Designing a minibinder against Schistosoma replication termination factor 2

The target is replication termination factor 2 from Schistosoma, or possibly one domain of it. The site considered here consists mostly of loops, with a little helix alongside.

Target sequence: MGGDGGSIPRRDDLVKPKKKQEVAEREAANMALWKHCALTQDPLRQPVVSCLLGRLYNKESVINKLLSKSNGDGFSDHIKKLRDVKELRLSSTSSDNQEPQVFYCPVTGLEMSGIYPFVYLWSCGCVFSRKALTEVSSNLCMLCGTSFSSDDIILINPQTKDEIEVAKTRLIKFQTASKGERVWCVLLILT

The binder has 64 residues and two helices, and starts as: DEEIRSTIMTIIMLLKMAIPRAEKLVDGDESEEERRNLIRTIRDNLRAIRTNIRLLRRLIRRAQ

Predicted starting complex, target first:
């Protein structure tokens, strides 16, 4: 609870442009999500993987989490096996050892920086801007030709409450289907 | 049939991405960095077009 206890914040308007500072801070935090592994905060380096919630991870960080058997909690509990993440087929311009890799959409040329929405397909791992997907109504990946359904389209780093809820619903559906398939496979083996 | 239509539309969209970038290269007003980025994006578009043409050929053959 701040020190102002419900008073009108007119003084903030007069003393400094607080609204512009808050916008800049949110934009910087959003951009950081696109440059750093969500588990370790290390710069993203290929191979990069993503979960159904659209978070970005270094593949090595996910492997180390899985090997440590940690009950790391509240953030990545949905990642229990490597099949809970998908390796992304990213396009990169950089091989500079001193700079983080820069990723982009090979269709539109847009940089993957948090300014433009990006998606990947769970079916094949191909990544492109959402703009590229919306211009052609198709069930075939425009980069590799693999078929996909609307449930395979994963928004990277969703920001709005509605986007986050769609991602969570998809995750629950995936987890439920995975349990049913495992039971079915066991029953087939025993019979 | 629907897959054939979608593949053709994807090829058209990729061509629409590449053409303005090629026009910028003809104009010659860009910096060296901009030129390299344009060429890279055009090359990536052409590679994706080639993939879609191969897919289109397979889809047409399957429909026969």

Structures and outcomes alike are computed rather than measured, with each effect inferred by comparing modelled interfaces. Every substitution is in the binder, and each design is compared with the parent sequence, meaning the best one so far.

1. Ser6 and Leu14, in the binder's first helix, have no assignable partners, since the starting binder cannot be placed reliably on the target. Does Ser6Gly with Leu14Ala weaken or strengthen binding? It is predicted to weaken it, so both are dropped. Placement remains uncertain. Glycine may loosen the helix, and alanine offers less hydrophobic surface than leucine.

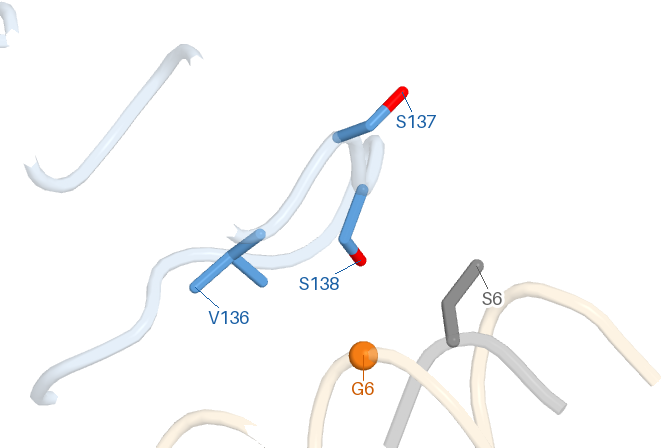
Ser6Gly near target Val136, Ser137 and Ser138, with the old side chain gray, the new one orange and target residues blue. Dashes in these pictures mark polar contacts in a single prediction; some don't hold up in repeat predictions, and the text doesn't count them.

2. Is the Arg40Lys and Leu59Tyr variant, altered at second-helix positions with unknown contacts, going to bind worse? Yes, worse in the prediction, and the parent sequence stays. No dependable arrangement emerges to explain why.

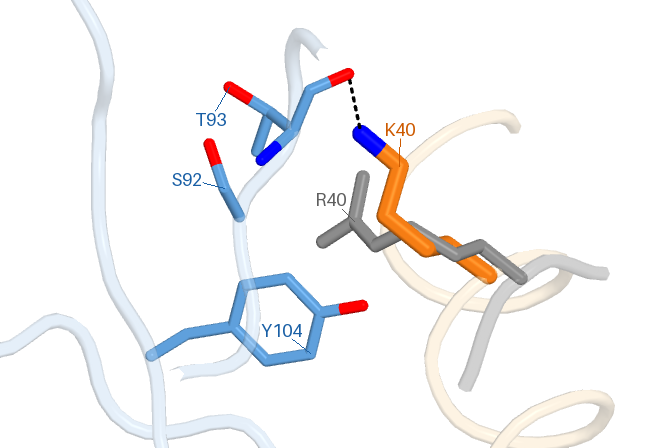
Arg40Lys with target Ser92, Thr93 and Tyr104.

3. Suppose Met17Gln and Asp44Val go in, one on each helix, replacing residues with no established partners. Would that be an upgrade? No, a predicted downgrade, and neither is kept. The interface is still unresolved, so the cost could lie in losing either the hydrophobic methionine or the aspartate's carboxylate.

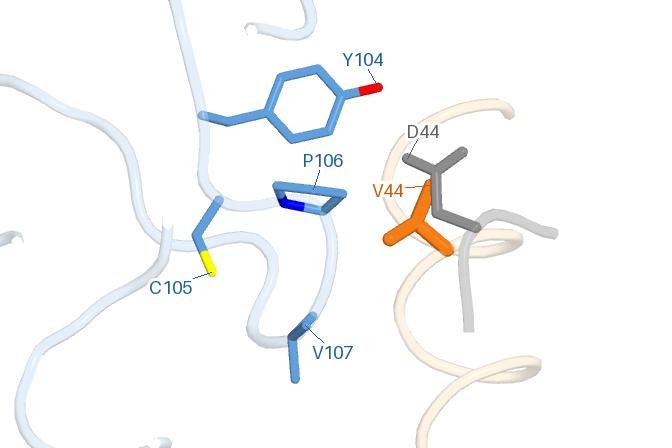
Asp44Val with target Tyr104, Cys105, Pro106 and Val107.

4. After Arg5Glu, at a first-helix position with undefined contacts, how well does this binder bind? Less well than before, by computation, so arginine stays. The charge is reversed, but no trustworthy contacts link that to the result.

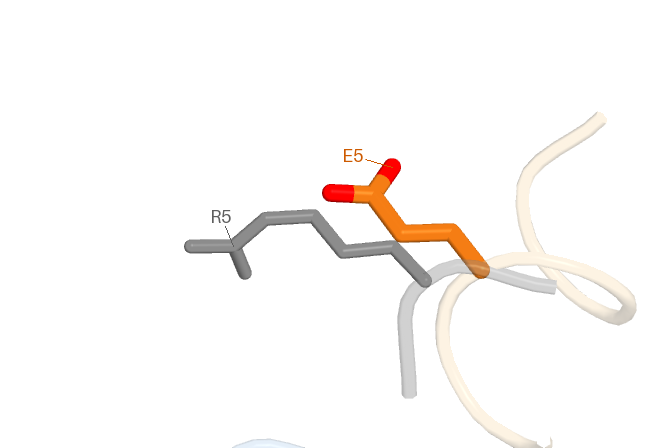
Arg5Glu, with no target residue close enough to draw.

5. Is binding preserved, improved or reduced following Met9Trp in the first helix and Thr51Ile in the second, where neither old residue has a settled partner? Reduced, according to the model, and both are discarded. The added bulk brings no clear binding mode, and the cause stays open.

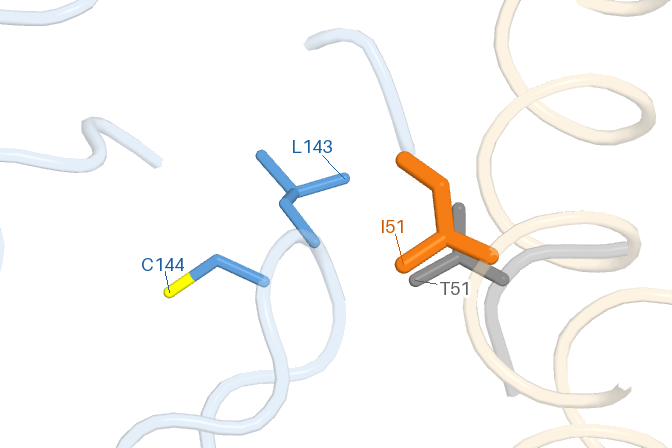
Thr51Ile with target Leu143 and Cys144.

6. Briefly, what do Met13Ser and Arg21Leu, at first-helix positions with undetermined contacts, do to binding? They are expected to impair it and are left behind. The complex remains ill defined, though trading methionine for small, polar serine may remove useful packing surface.

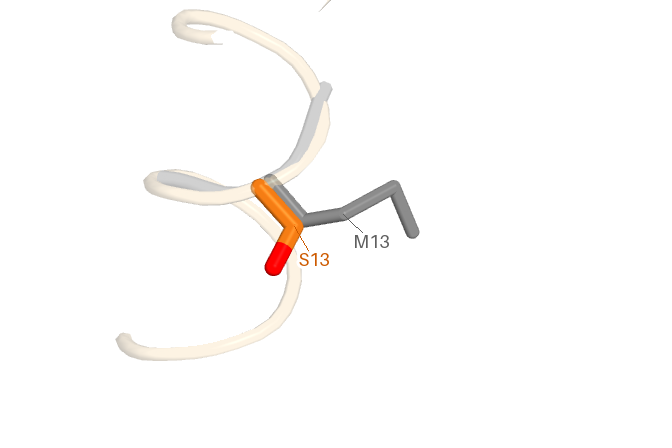
Met13Ser, with the old binder laid onto the new pose and no target residue near enough to draw.

7. Does Thr51Leu alone, replacing a second-helix threonine that still has no known partner, weaken or strengthen binding? It weakens predicted binding, and threonine stays. Contacts again offer no explanation. Both isoleucine and leucine appear here in poorer designs, hinting that a larger hydrophobic side chain is unhelpful.

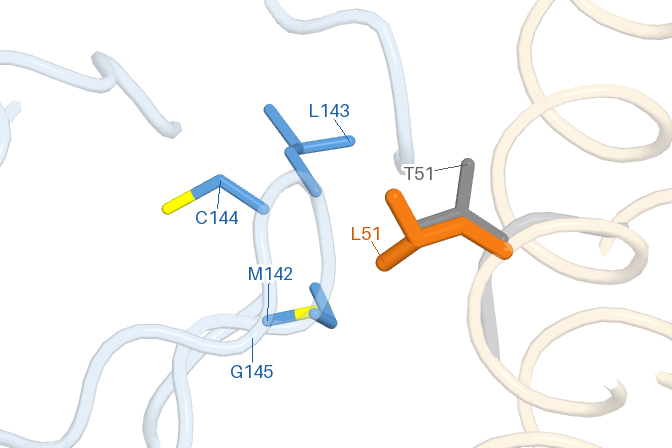
Thr51Leu with target Met142, Leu143, Cys144 and Gly145.

8. With the partners of binder Met17 and Asp44 still unknown, is the Met17Ala and Asp44Asn variant going to bind worse? Yes, it is modelled as worse and set aside, with no reliable placement. As in design 3, these positions change together, so either original residue, or both, may matter.

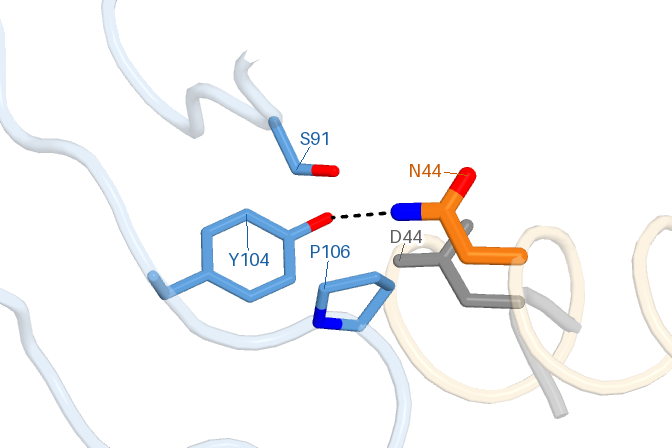
Asp44Asn with target Ser91, Tyr104 and Pro106.

9. Suppose Arg40Thr and Thr51Gln enter the second helix, whose contacts are unresolved. Would that be an upgrade? No, a computed downgrade, and the starting design remains the parent sequence. The structure is too uncertain to supply a reason.

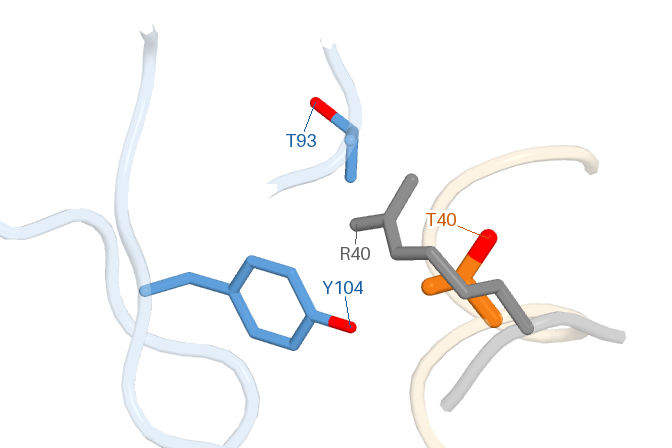
Arg40Thr with target Thr93 and Tyr104.

10. After Asn37His, which replaces a second-helix residue with no definite partner, how well does this binder bind? Far better than before, the prediction says, and this becomes the parent sequence. The binder now has a credible placement, with His37 lying against target Tyr104 and hydrogen bonding to the backbone of target Gly109. The imidazole ring probably suits this loop because it combines a flat packing face with hydrogen-bonding nitrogens.

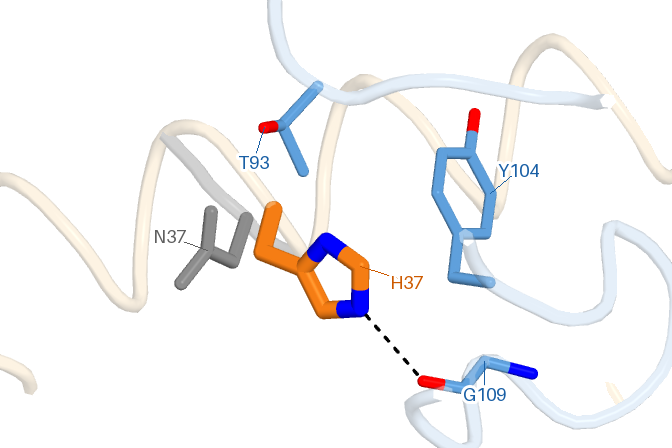
Asn37His with target Thr93, Tyr104 and Gly109.

11. Binder Ser6 now rests on target Ser138, and binder Arg40 on target Thr93 and Tyr104. Is binding preserved, improved or reduced following Ser6Thr and Arg40Lys? Greatly reduced in the model, so neither is kept. Thr6 only grazes target Val136, Ser137 and Ser138. Lys40 keeps arginine's partners and adds a hydrogen bond to the backbone of target Ser92, while binder Met9 gains contact with target Val136. Branched threonine may fit the helix or the facing loop poorly, but lysine could share the blame despite its new bond.

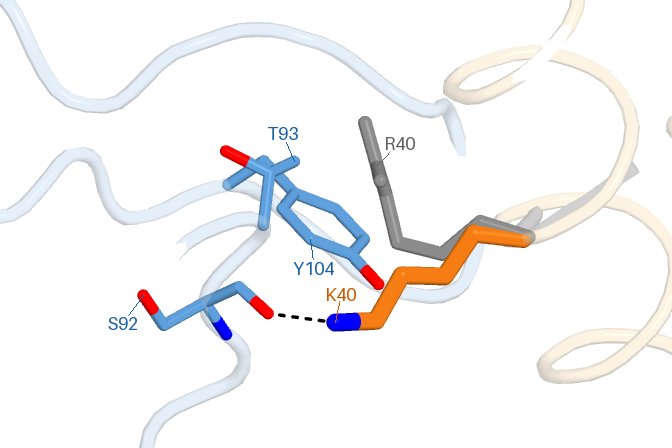
Arg40Lys with target Ser92, Thr93 and Tyr104.

12. Binder Ser6 touches target Ser138, and binder Arg21 hydrogen bonds to the backbone of target Val107 and Thr108. Briefly, what do Ser6Gln and Arg21Phe do to binding? They improve predicted binding, and both join the parent sequence. Gln6 still meets target Ser138 and hydrogen bonds to the backbone of target Asn139. Phe21 gives up arginine's bonds to sit against target Thr108, and binder Thr41 loses contact with target Tyr104. The gain may come from glutamine's longer reach, phenylalanine's nonpolar packing, or both.

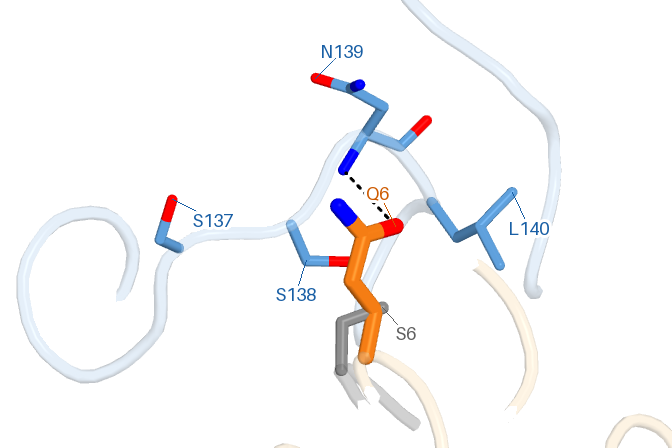
Ser6Gln with target Ser137, Ser138, Asn139 and Leu140.

13. Binder Phe21 leans on target Thr108, while Leu55, in the binder's second helix, just brushes target Leu140 and Gly145. Does Phe21Tyr with Leu55Thr weaken or strengthen binding? It is predicted to weaken it sharply, and both are dropped. Tyr21 hydrogen bonds to the backbone of target Val107 and Thr108, as arginine did, and Thr55 makes no lasting contact. Those bonds may not repay the cost of stripping water from a polar group, or the loss of leucine may be responsible.

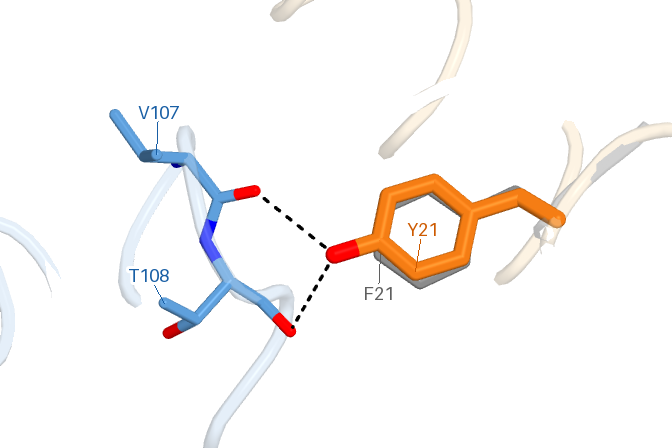
Phe21Tyr with target Val107 and Thr108.

14. Binder His37 contacts target Tyr104 and bonds to the target's Gly109 backbone. Binder Asp44 hydrogen bonds to that tyrosine and nestles against it and target Pro106. Is the His37Trp and Asp44Tyr variant going to bind worse? Yes, far worse by computation, and the parent sequence stands. The binder can no longer be placed with confidence. The larger rings probably crowd this loop and disrupt its hydrogen bonds, though their effects cannot be separated.

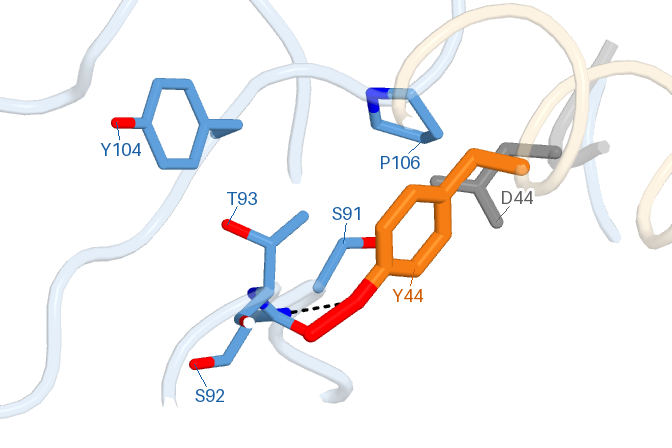
Asp44Tyr with target Ser91, Ser92, Thr93, Tyr104 and Pro106.

15. Binder Asp27, in the first helix, has no consistent target contact, and binder Thr41, in the second, touches target Gly109. Suppose Asp27Ala and Thr41Val go in. Would that be an upgrade? Yes, a predicted upgrade, and both are kept. Ala27 also lacks a stable partner, while Val41 meets target Tyr104 as well as Gly109. Replacing threonine's hydroxyl with a methyl plausibly suits the aromatic ring, although alanine could also help by favoring the helix.

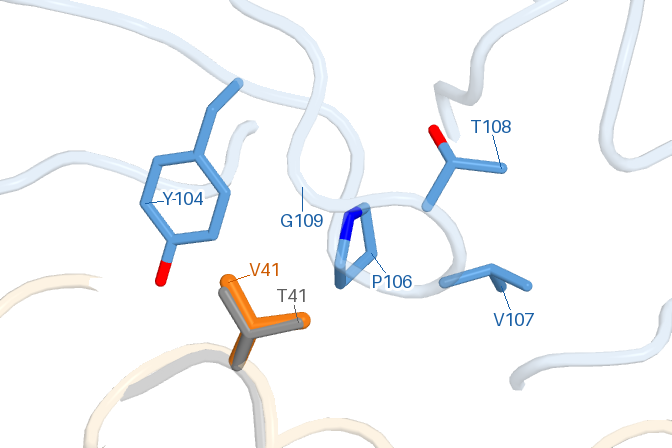
Thr41Val with target Tyr104, Pro106, Val107, Thr108 and Gly109.

Design 15 is the best overall, carrying Ser6Gln, Arg21Phe, Asp27Ala, Asn37His and Thr41Val. Its interface is modelled with confidence, and its predicted binding is far better than that of the start.

Final sequence: DEEIRQTIMTIIMLLKMAIPFAEKLVAGDESEEERRHLIRVIRDNLRAIRTNIRLLRRLIRRAQ

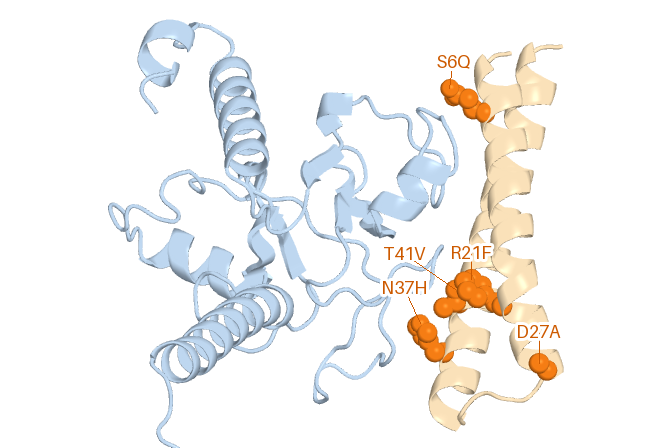
The whole final complex, with the target pale blue, the binder pale orange and side chains that differ from the start as orange spheres.

The predictions favor a binder that fits closely around the target loop from Tyr104 to Gly109. Histidine at binder position 37 has the clearest support, being the only gain traced to a single substitution. Along the same helix, the favored design puts small, nonpolar Val41 against that loop, with Asp44 hydrogen bonding to target Tyr104 and binder Asn45 to the backbone of target Pro106 and Val107. From the first helix, hydrophobic Met13, Leu14, Met17 and Phe21 cover target Val107 and Thr108, with Met13 also reaching target Glu135 and Val136.

The modelled interface continues along the target loop from Ser138 to Gly145. There, binder Glu3, Gln6, Thr10, Thr51 and Leu55 meet target Leu140, Ser138, Met142, Cys144 and Gly145, respectively, and binder Asn52 bonds to the backbone of target Met142. Binder Glu3, Thr10, Asn45 and Asn52 are never varied, so their roles rest on the structure alone.

The predictions disfavor large aromatics at binder positions 37 and 44 together, larger hydrophobics at 51, glutamate at 5, glycine or threonine at 6, replacing Arg40, and making the interface methionines and leucines smaller or more polar. Most of these cautions come from paired substitutions and are tentative for any one position. Extra hydrogen bonds do not guarantee better predicted binding, and at position 21 the favored design uses a nonpolar ring instead.